# Nanobody variants against an ArsR family regulator

The starting design was a 115-residue nanobody modelled against an ArsR family transcriptional regulator from Candidatus Thorarchaeota.

Target sequence: MVIVGRWKVDSDTSDEPVYELIQLMSSLNDTRRAILLALAHIYPRSVSGVQLSRLIGYSGKSRSLYRGVISHLKENEMIQIDQLTPKLYAIRINNEHPLLTILVDLCKVHGKLSRKMYLKALEEE

Starting nanobody: QLQLVESGGGLVQAGGSMRLSCAASRNIGLLYSGWHRQAPGKQRELVAKILLSEPTYIDSVKGRFTISRDNTKNTVYLQMNSLKVEDTAVYYCGALDVVDGSDYWGQGTQVTVSS

Here is the predicted structure of the unmutated complex.
């Protein structure tokens, strides 16, 4: 996180959680980042795994790799999964995560156009 | 790709005021926005930054400088009051993407404070 150092004020640590969020997000690959961004924009709504793959454009790629990504995010408490039936999941960003709640707040204030686009895409079953 | 263009710099007498503007080529909502400066013979230093309307300043400008942001114009402002000769520098507009940690910079605008 060399770039982040240029933005720090030594006498003010109130924004240290924002830098921790940047560190977390930049440690993830593109697919994991895309998932968290999509889920943060639509919070508090939950989506199925199929709907989520559609939102992030995960088509023509391995389903086992996709399931591995979802498992990683769940194991790291970044998403919540409610298993509604043996075959149906509801996936939502974990807004109790101390860093991801910042991402959700950013999306709520500044991401309204992206949110509208995500919600419209979900209507196309 | 984000492009940043500064304007508003120039020559001002000590005690005077000046407003810098930084126009962004796209929505700056998930970005820290801010101003850095580089005085002759010194390293570039952060002056002010803002996220979600929460500004942060270095101690030497607190109470004299105000950063603000207009998201409808994708523009960041630095209002500089009670200017001192020590404030003489090239001022750079910058942005930090809070999602991937990339930063972006303008070409800079000269601010010269004469006594």
């Amino acid at each position: 996180m060399v770039i982040v150092g240029r933005w720090k004020v030594d006498s003010d640590t109130s924004d240290e959680p924002v830098y921790e969020l940047i560190q977390l997000m930049s440690s993830l690959n593109d697919t994991r980042r895309a998932i968290l961004l999509a889920l943060a924009h639509i919070y508090p709504r939950s989506v199925s795994g199929v709907q989520l793959s559609r939102l992030i454009g995960y088509s023509g790629k391995s389903r086992s790799l996709y399931r591995g990504v979802i498992s990683h995010l769940k194991e790291n408490e970044m998403i919540q999964i409610d298993q509604l039936t043996p075959k149906l999941y509801a996936i939502r960003i974990n807004n109790e995560h101390p860093l991801l709640t910042i991402l959700v707040d950013l999306c709520k204030v500044h991401g309204k156009l992206s949110r509208k686009m995500y919600l419209k895409a979900l209507e196309e079953e | 790709q984000l492009q940043l263009v500064e304007s508003g710099g120039g020559l001002v007498q000590a005690g005077g005021s000046m407003r810098l503007s930084c126009a962004a080529s796209r929505n700056i909502g998930l970005l820290y926005s801010g101003w850095h400066r580089q005085a002759p013979g010194k390293q570039r230093e952060l002056v002010a930054k803002i996220l979600l309307s929460e500004p942060t300043y270095i101690d030497s400008v607190k109470g004299r400088f105000t950063i603000s942001r207009d998201n409808t114009k994708n523009t960041v402002y630095l209002q500089m009051n009670s200017l001192k000769v020590e404030d003489t520098a090239v001022y750079y507009c910058g942005a930090l993407d809070v999602v991937d940690g990339s930063d972006y910079w303008g070409q800079g605008t000269q601010v010269t404070v004469s006594s």

All structures and outcomes were computed rather than measured, with each change judged from its predicted interface. Numbering is sequential along each chain and follows no antibody scheme.

The nanobody covered a strand and several helices. Its His36, Leu46 and Trp105 gathered around target Trp7, while its Tyr32 and Lys49 engaged target Asp15 and Tyr19. Binder Leu30, Leu51 and Leu52 met target Leu106, and CDR3 reached target Ile22 and Leu37. Below, residues belong to the binder unless assigned to the target.

## Leu30→Val/Asp103→Trp

Leu30 in CDR1 rested on target Leu106, and Asp103 in CDR3 touched target Ile3 and formed a salt bridge with target Arg6. Together the changes were expected to hurt badly. No reliable pose emerged, perhaps because valine has less reach and tryptophan cannot form the salt bridge.

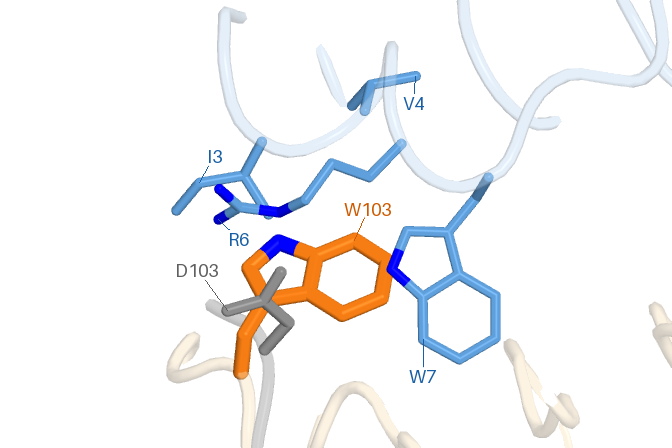
Asp103→Trp laid onto the earlier pose, with the old side chain gray, the new one orange, and target Ile3, Arg6 and Trp7 blue. Here and below, any dashes link polar atoms that lie close in one sampled model; the description keeps to bonds found in a majority of the models.

## Leu30→Ile/Gly94→Ser

Leu30 contacted target Leu106, while Gly94 in CDR3 grazed target Trp7. This pair was expected to hurt severely, and left the placement uncertain. Isoleucine is hydrophobic but branches nearer the backbone, so shape may have mattered, although the serine could also have been responsible.

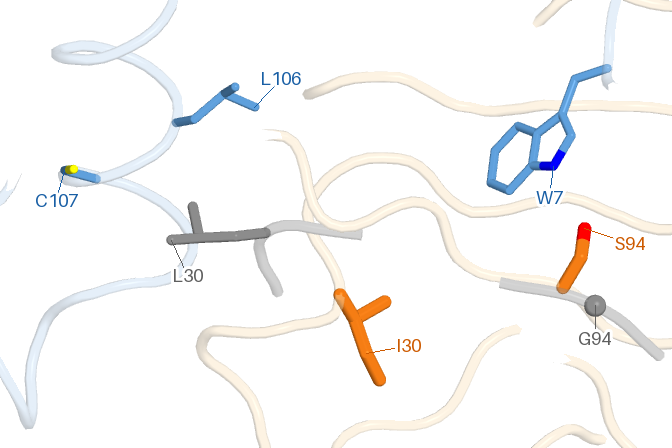
Leu30→Ile/Gly94→Ser with target Trp7, Leu106 and Cys107.

## Tyr32→Pro

Tyr32 in CDR1 lay against target Trp7, Val18 and Tyr19 and hydrogen-bonded to target Asp15. This change alone was expected to hurt greatly. The complex could not be modelled with confidence, probably because proline removes both ring and hydroxyl while constraining the backbone.

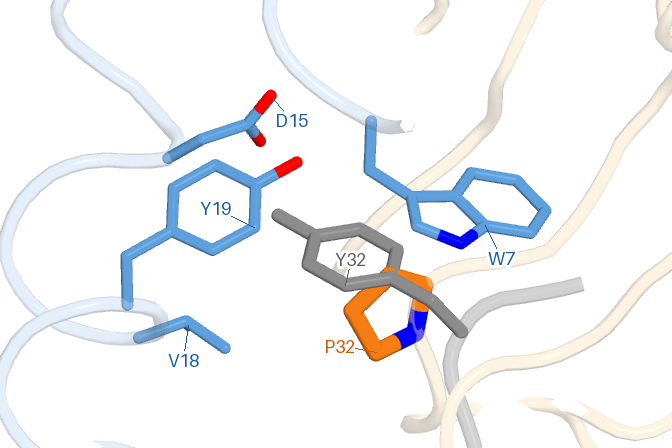
Tyr32→Pro with target Trp7, Asp15, Val18 and Tyr19.

## Leu96→Gln

Leu96 in CDR3 bridged target Trp7 and Ile22. Glutamine was expected to hurt. It kept target Trp7 but exchanged target Ile22 for Ile3, and binder Arg69 gained a hydrogen bond to target His110. A polar amide likely suited this hydrophobic patch less well.

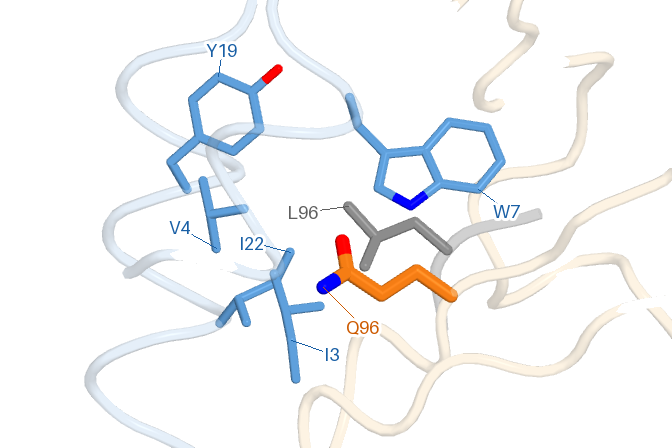
Leu96→Gln with target Ile3, Trp7 and Ile22.

## Ser33→Met

Ser33 in CDR1 made only glancing contact with target Trp7. The change was expected to help, and this mutant became the best design so far. Methionine's contact was just as marginal, and Thr56 lost touch with target Asp12, so the contacts did not explain the gain.

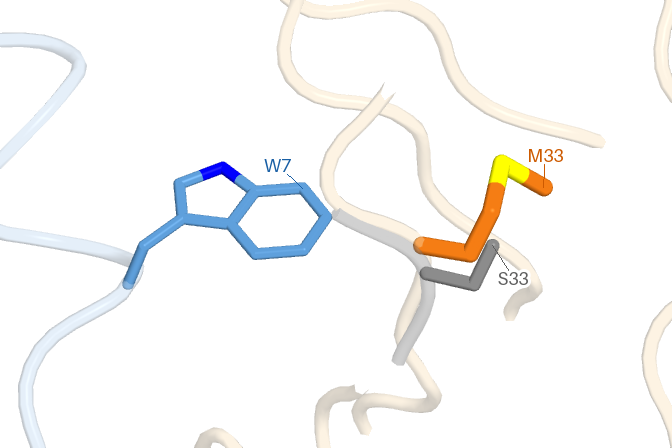
Ser33→Met with target Trp7.

## Leu30→Lys/Ile58→Trp

With Met33 carried forward, Leu30 touched target Leu106, Cys107 and His110, and Ile58 in CDR2 skimmed target Val9. Replacing both was expected to hurt substantially. There was no dependable pose; a charge in a largely hydrophobic site was a plausible cause, as was the tryptophan's bulk.

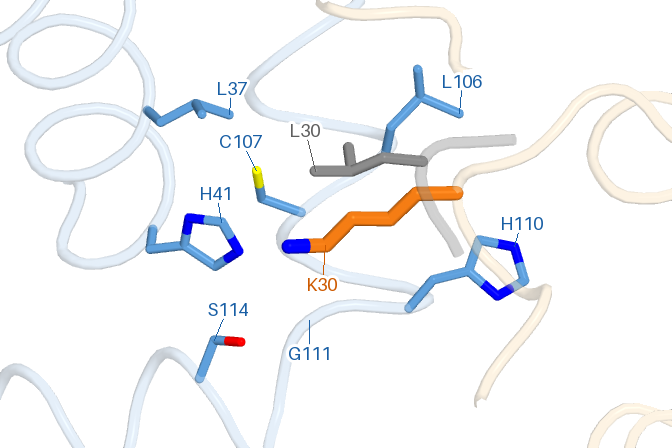
Leu30→Lys with target Leu106, Cys107 and His110.

## Tyr32→Ser/Leu51→Tyr/Gly94→Leu

Tyr32 now hydrogen-bonded to target Glu16 and lay on target Val18 and Tyr19. Leu51 in CDR2 spanned target Val18 and Leu106, and Gly94 brushed target Trp7. The trio was expected to hurt heavily. No trustworthy arrangement resulted, possibly through loss of the Tyr32 ring, though no change was isolated.

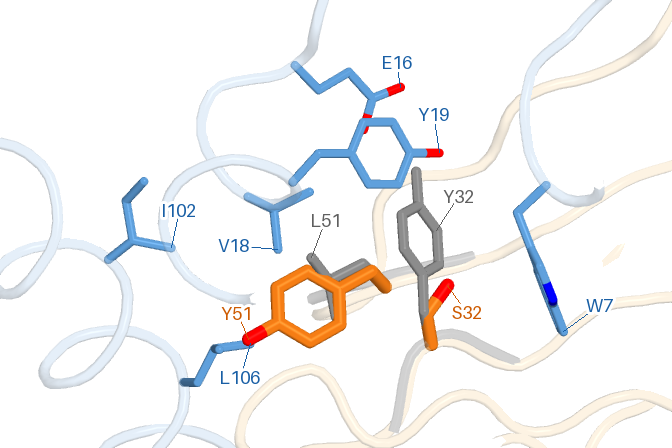
Tyr32→Ser/Leu51→Tyr laid onto the earlier pose, with target Glu16, Val18, Tyr19 and Leu106.

## Leu30→Ser/Leu52→Asp/Ser102→Trp

Leu30 met target Leu106, Cys107 and His110, Leu52 in CDR2 met target Leu106 and Val109, and Ser102 in CDR3 scarcely reached target Ile3. These changes were expected to hurt a great deal. The pose became uncertain, likely because two polar side chains replaced leucines facing a hydrophobic helix surface.

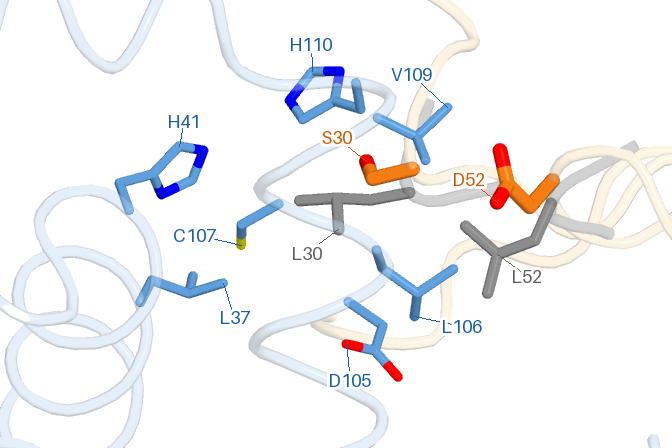
Leu30→Ser/Leu52→Asp laid onto the earlier pose, with target Leu106, Val109 and His110.

## Leu51→Phe/Ile58→Ala

Leu51 sat against target Val18 and Leu106, with Ile58 at the edge of target Val9. The combination was expected to hurt. Phenylalanine kept both partners, but Leu52 lost target Val109. His36 gained a hydrogen bond to the backbone of target Arg6, and Thr56 regained target Asp12. The larger ring may have disturbed neighbouring packing.

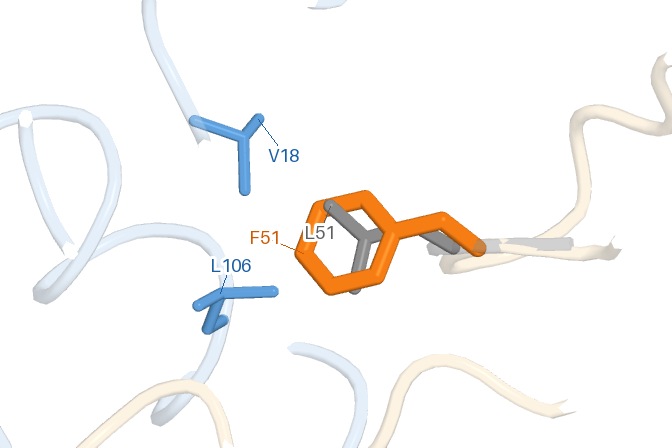
Leu51→Phe with target Val18 and Leu106.

## Gly34→Tyr/Lys49→Asp

Gly34 in CDR1 grazed target Trp7. Lys49 in CDR2 formed a salt bridge with target Glu16 and hydrogen bonds to target Tyr19 and the target Trp7 backbone. Changing both was expected to hurt severely, and no reliable pose remained. Aspartate would plausibly be repelled by the acidic patch that lysine had complemented.

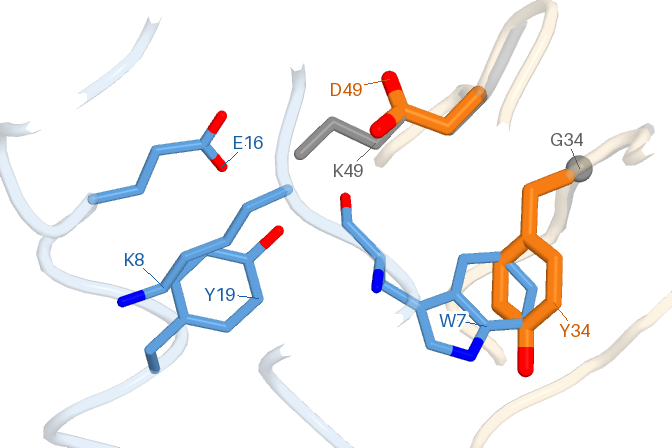
Gly34→Tyr/Lys49→Asp laid onto the earlier pose, with target Trp7, Glu16 and Tyr19.

## Leu51→Phe/Asp97→Asn

Leu51 contacted target Val18 and Leu106, while Asp97 in CDR3 just reached target Ile22. This pairing was expected to hurt greatly. Phe51 added target Ile102, Asn97 held no steady contact, Val98 lost target Leu21, and Asp100 gained a backbone hydrogen bond to target Ser26. The drop exceeded that of the other Phe51 mutant, hinting that Asp97 supported the loop's shape.

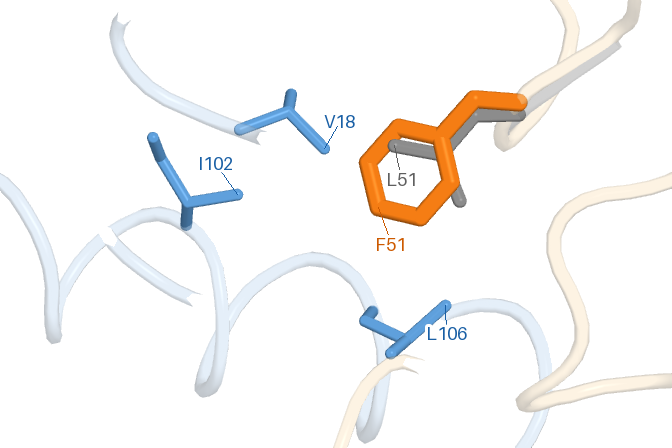
Leu51→Phe with target Val18, Ile102 and Leu106.

## Gly29→Asp/Ser102→Thr/Asp103→Glu

Gly29 in CDR1 lightly touched target Leu106 and His110, and Ser102 skimmed target Ile3. Asp103 contacted target Ile3 and paired with target Arg6. Expected to help, these changes joined Met33 in the best design so far.

Asp29 settled against target His110, Thr102 had no persistent contact, and Glu103 kept the salt bridge while hydrogen-bonding to target Trp7. New hydrogen bonds also linked the Leu51 backbone to target His110 and Thr56 to target Asp12. Glutamate's longer reach may have contributed, but the credit could not be divided.

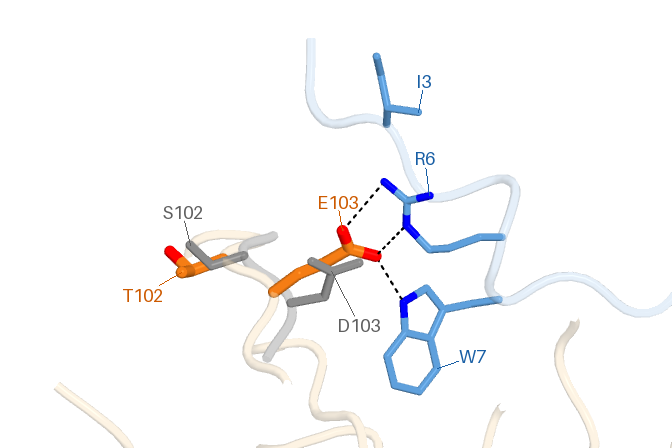
Ser102→Thr/Asp103→Glu with target Ile3, Arg6 and Trp7.

## Leu52→Tyr/Ala95→Asn

Leu52 leaned on target Leu106 and Val109, and Ala95 in CDR3 brushed target Trp7. Relative to the updated design, the changes were expected to hurt badly. The nanobody could not be placed reliably, perhaps because both replacements were larger and more polar.

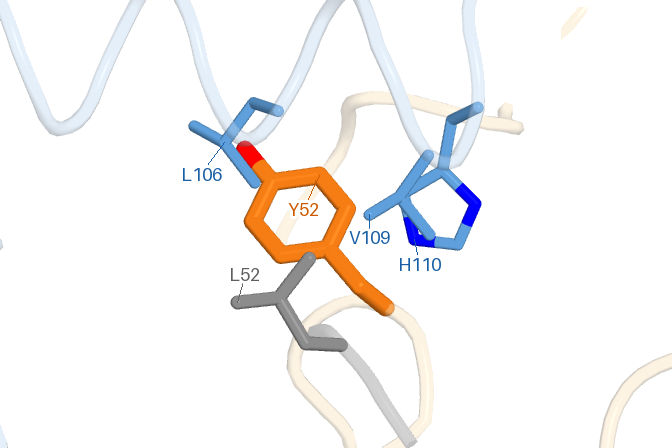
Leu52→Tyr laid onto the earlier pose, with target Leu106, Val109 and His110.

## Leu30→Trp/Glu103→Met

Leu30 touched target Leu106, and Glu103 made polar contacts with target Arg6 and Trp7. The two changes were expected to hurt considerably. Trp30 shifted to target Leu37 and His41, while Met103 only rested on target Trp7. Lys49 lost its hydrogen bond to target Tyr19, and Thr56 lost target Asp12. Displaced packing and fewer polar links offered a likely explanation.

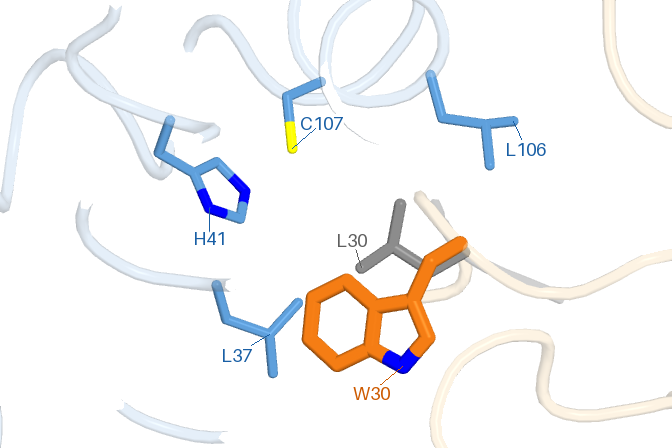
Leu30→Trp with target Leu37, His41 and Leu106.

## Gly34→Met/Gly94→Tyr

Both glycines lay at the fringe of target Trp7. Enlarging them was expected to help, and both changes entered the best design so far. Yet Met34 only grazed target Tyr19, and Tyr94 target Trp7. Thr56 gained target Thr13, but target Trp7 lost its packing with binder His36 and Leu46 and its backbone hydrogen bond with binder Lys49. These contacts left the improvement unexplained.

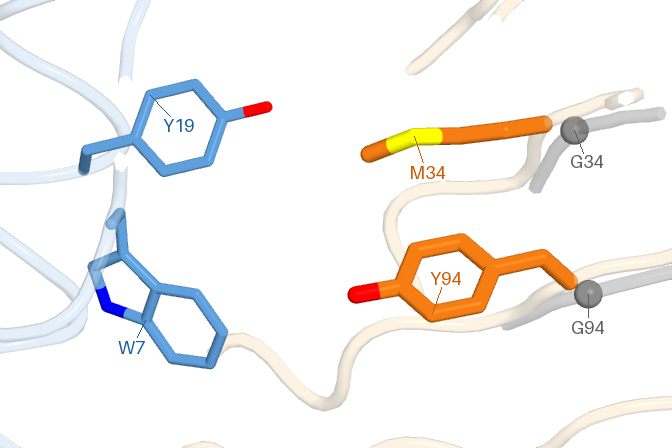
Gly34→Met/Gly94→Tyr with target Trp7 and Tyr19.

## Asp100→Leu/Glu103→Met

Asp100 in CDR3 skirted target Ser26 and Arg33, and Glu103 now lay against target Trp7. Removing both acids was expected to hurt sharply. No convincing pose was found, suggesting that negative charge suited this loop near the target's arginines.

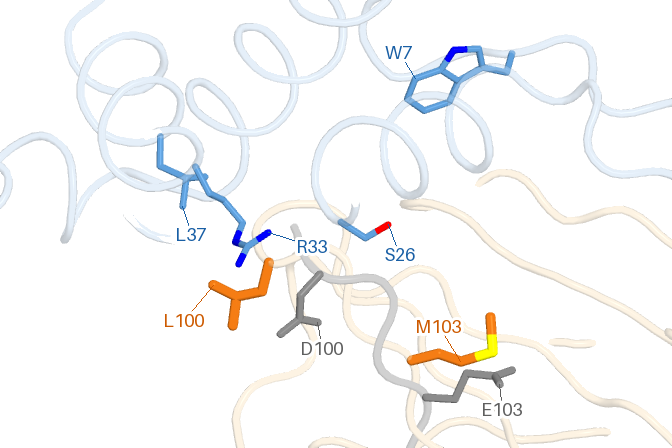
Asp100→Leu/Glu103→Met with target Trp7, Ser26 and Arg33.

## Leu51→Trp/Leu96→Ile/Gly101→Leu

Leu51 touched target Val18 and Leu106, with a backbone hydrogen bond to target His110. Leu96 contacted target Trp7, Tyr19 and Ile22, and Gly101 in CDR3 brushed target Arg6, Trp7, Ile22 and Ser26. This set was expected to hurt greatly. The placement became unreliable, possibly from crowding and altered branching.

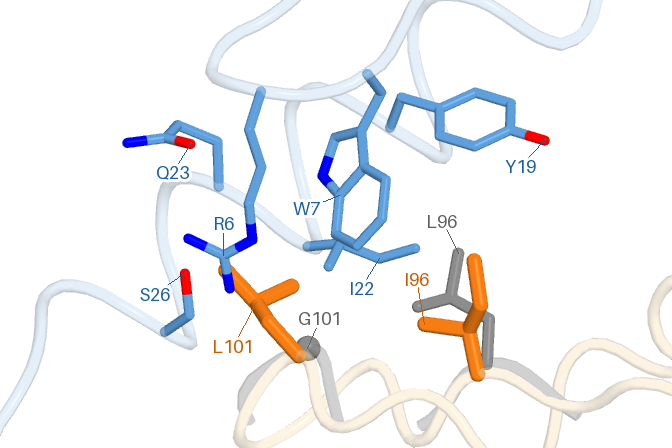
Leu96→Ile/Gly101→Leu laid onto the earlier pose, with target Trp7, Tyr19, Ile22 and Ser26.

## The best design overall

The highest-ranked variant carried Gly29→Asp/Ser33→Met/Gly34→Met/Gly94→Tyr/Ser102→Thr/Asp103→Glu. Its interface was confidently predicted, and together these changes were expected to help greatly relative to the start.

Final nanobody: QLQLVESGGGLVQAGGSMRLSCAASRNIDLLYMMWHRQAPGKQRELVAKILLSEPTYIDSVKGRFTISRDNTKNTVYLQMNSLKVEDTAVYYCYALDVVDGTEYWGQGTQVTVSS

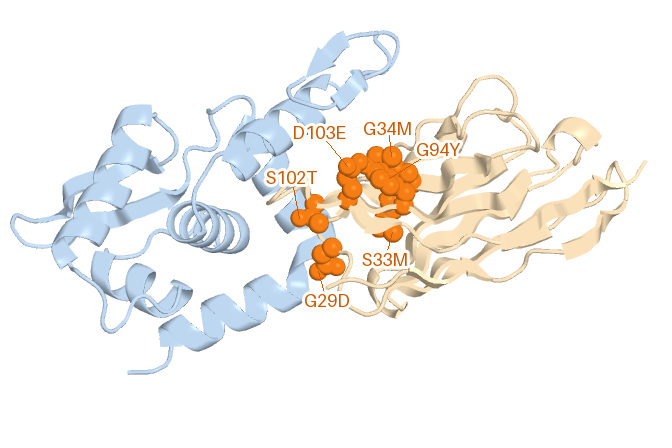
The final complex, with the target pale blue, the binder pale orange and side chains that differ from the start as orange spheres.

## What this target wants from a binder

The predictions favored leucines at binder positions 30, 51 and 52 around target Leu106, and hydrophobic CDR3 contacts from Leu96, Val98 and Val99 across target Trp7, Ile22 and Leu37. They also favored an aromatic hydrogen-bond donor at 32 and a positive charge at 49, facing target Tyr19 and the acidic target Asp15 or Glu16.

Around that core, the preferred design had acids at 29, 100 and 103, with binder Asp29, Arg69 and Asn71 meeting target His110. Methionine at 33 and the Met34/Tyr94 pair were favored despite little direct contact.

The predictions argued against proline at 32 and glutamine at 96, each tried alone. They also discouraged replacing the three leucines around target Leu106, reversing the charge at 49 or removing CDR3 acids, although those warnings came from combined changes and were less certain for any single position.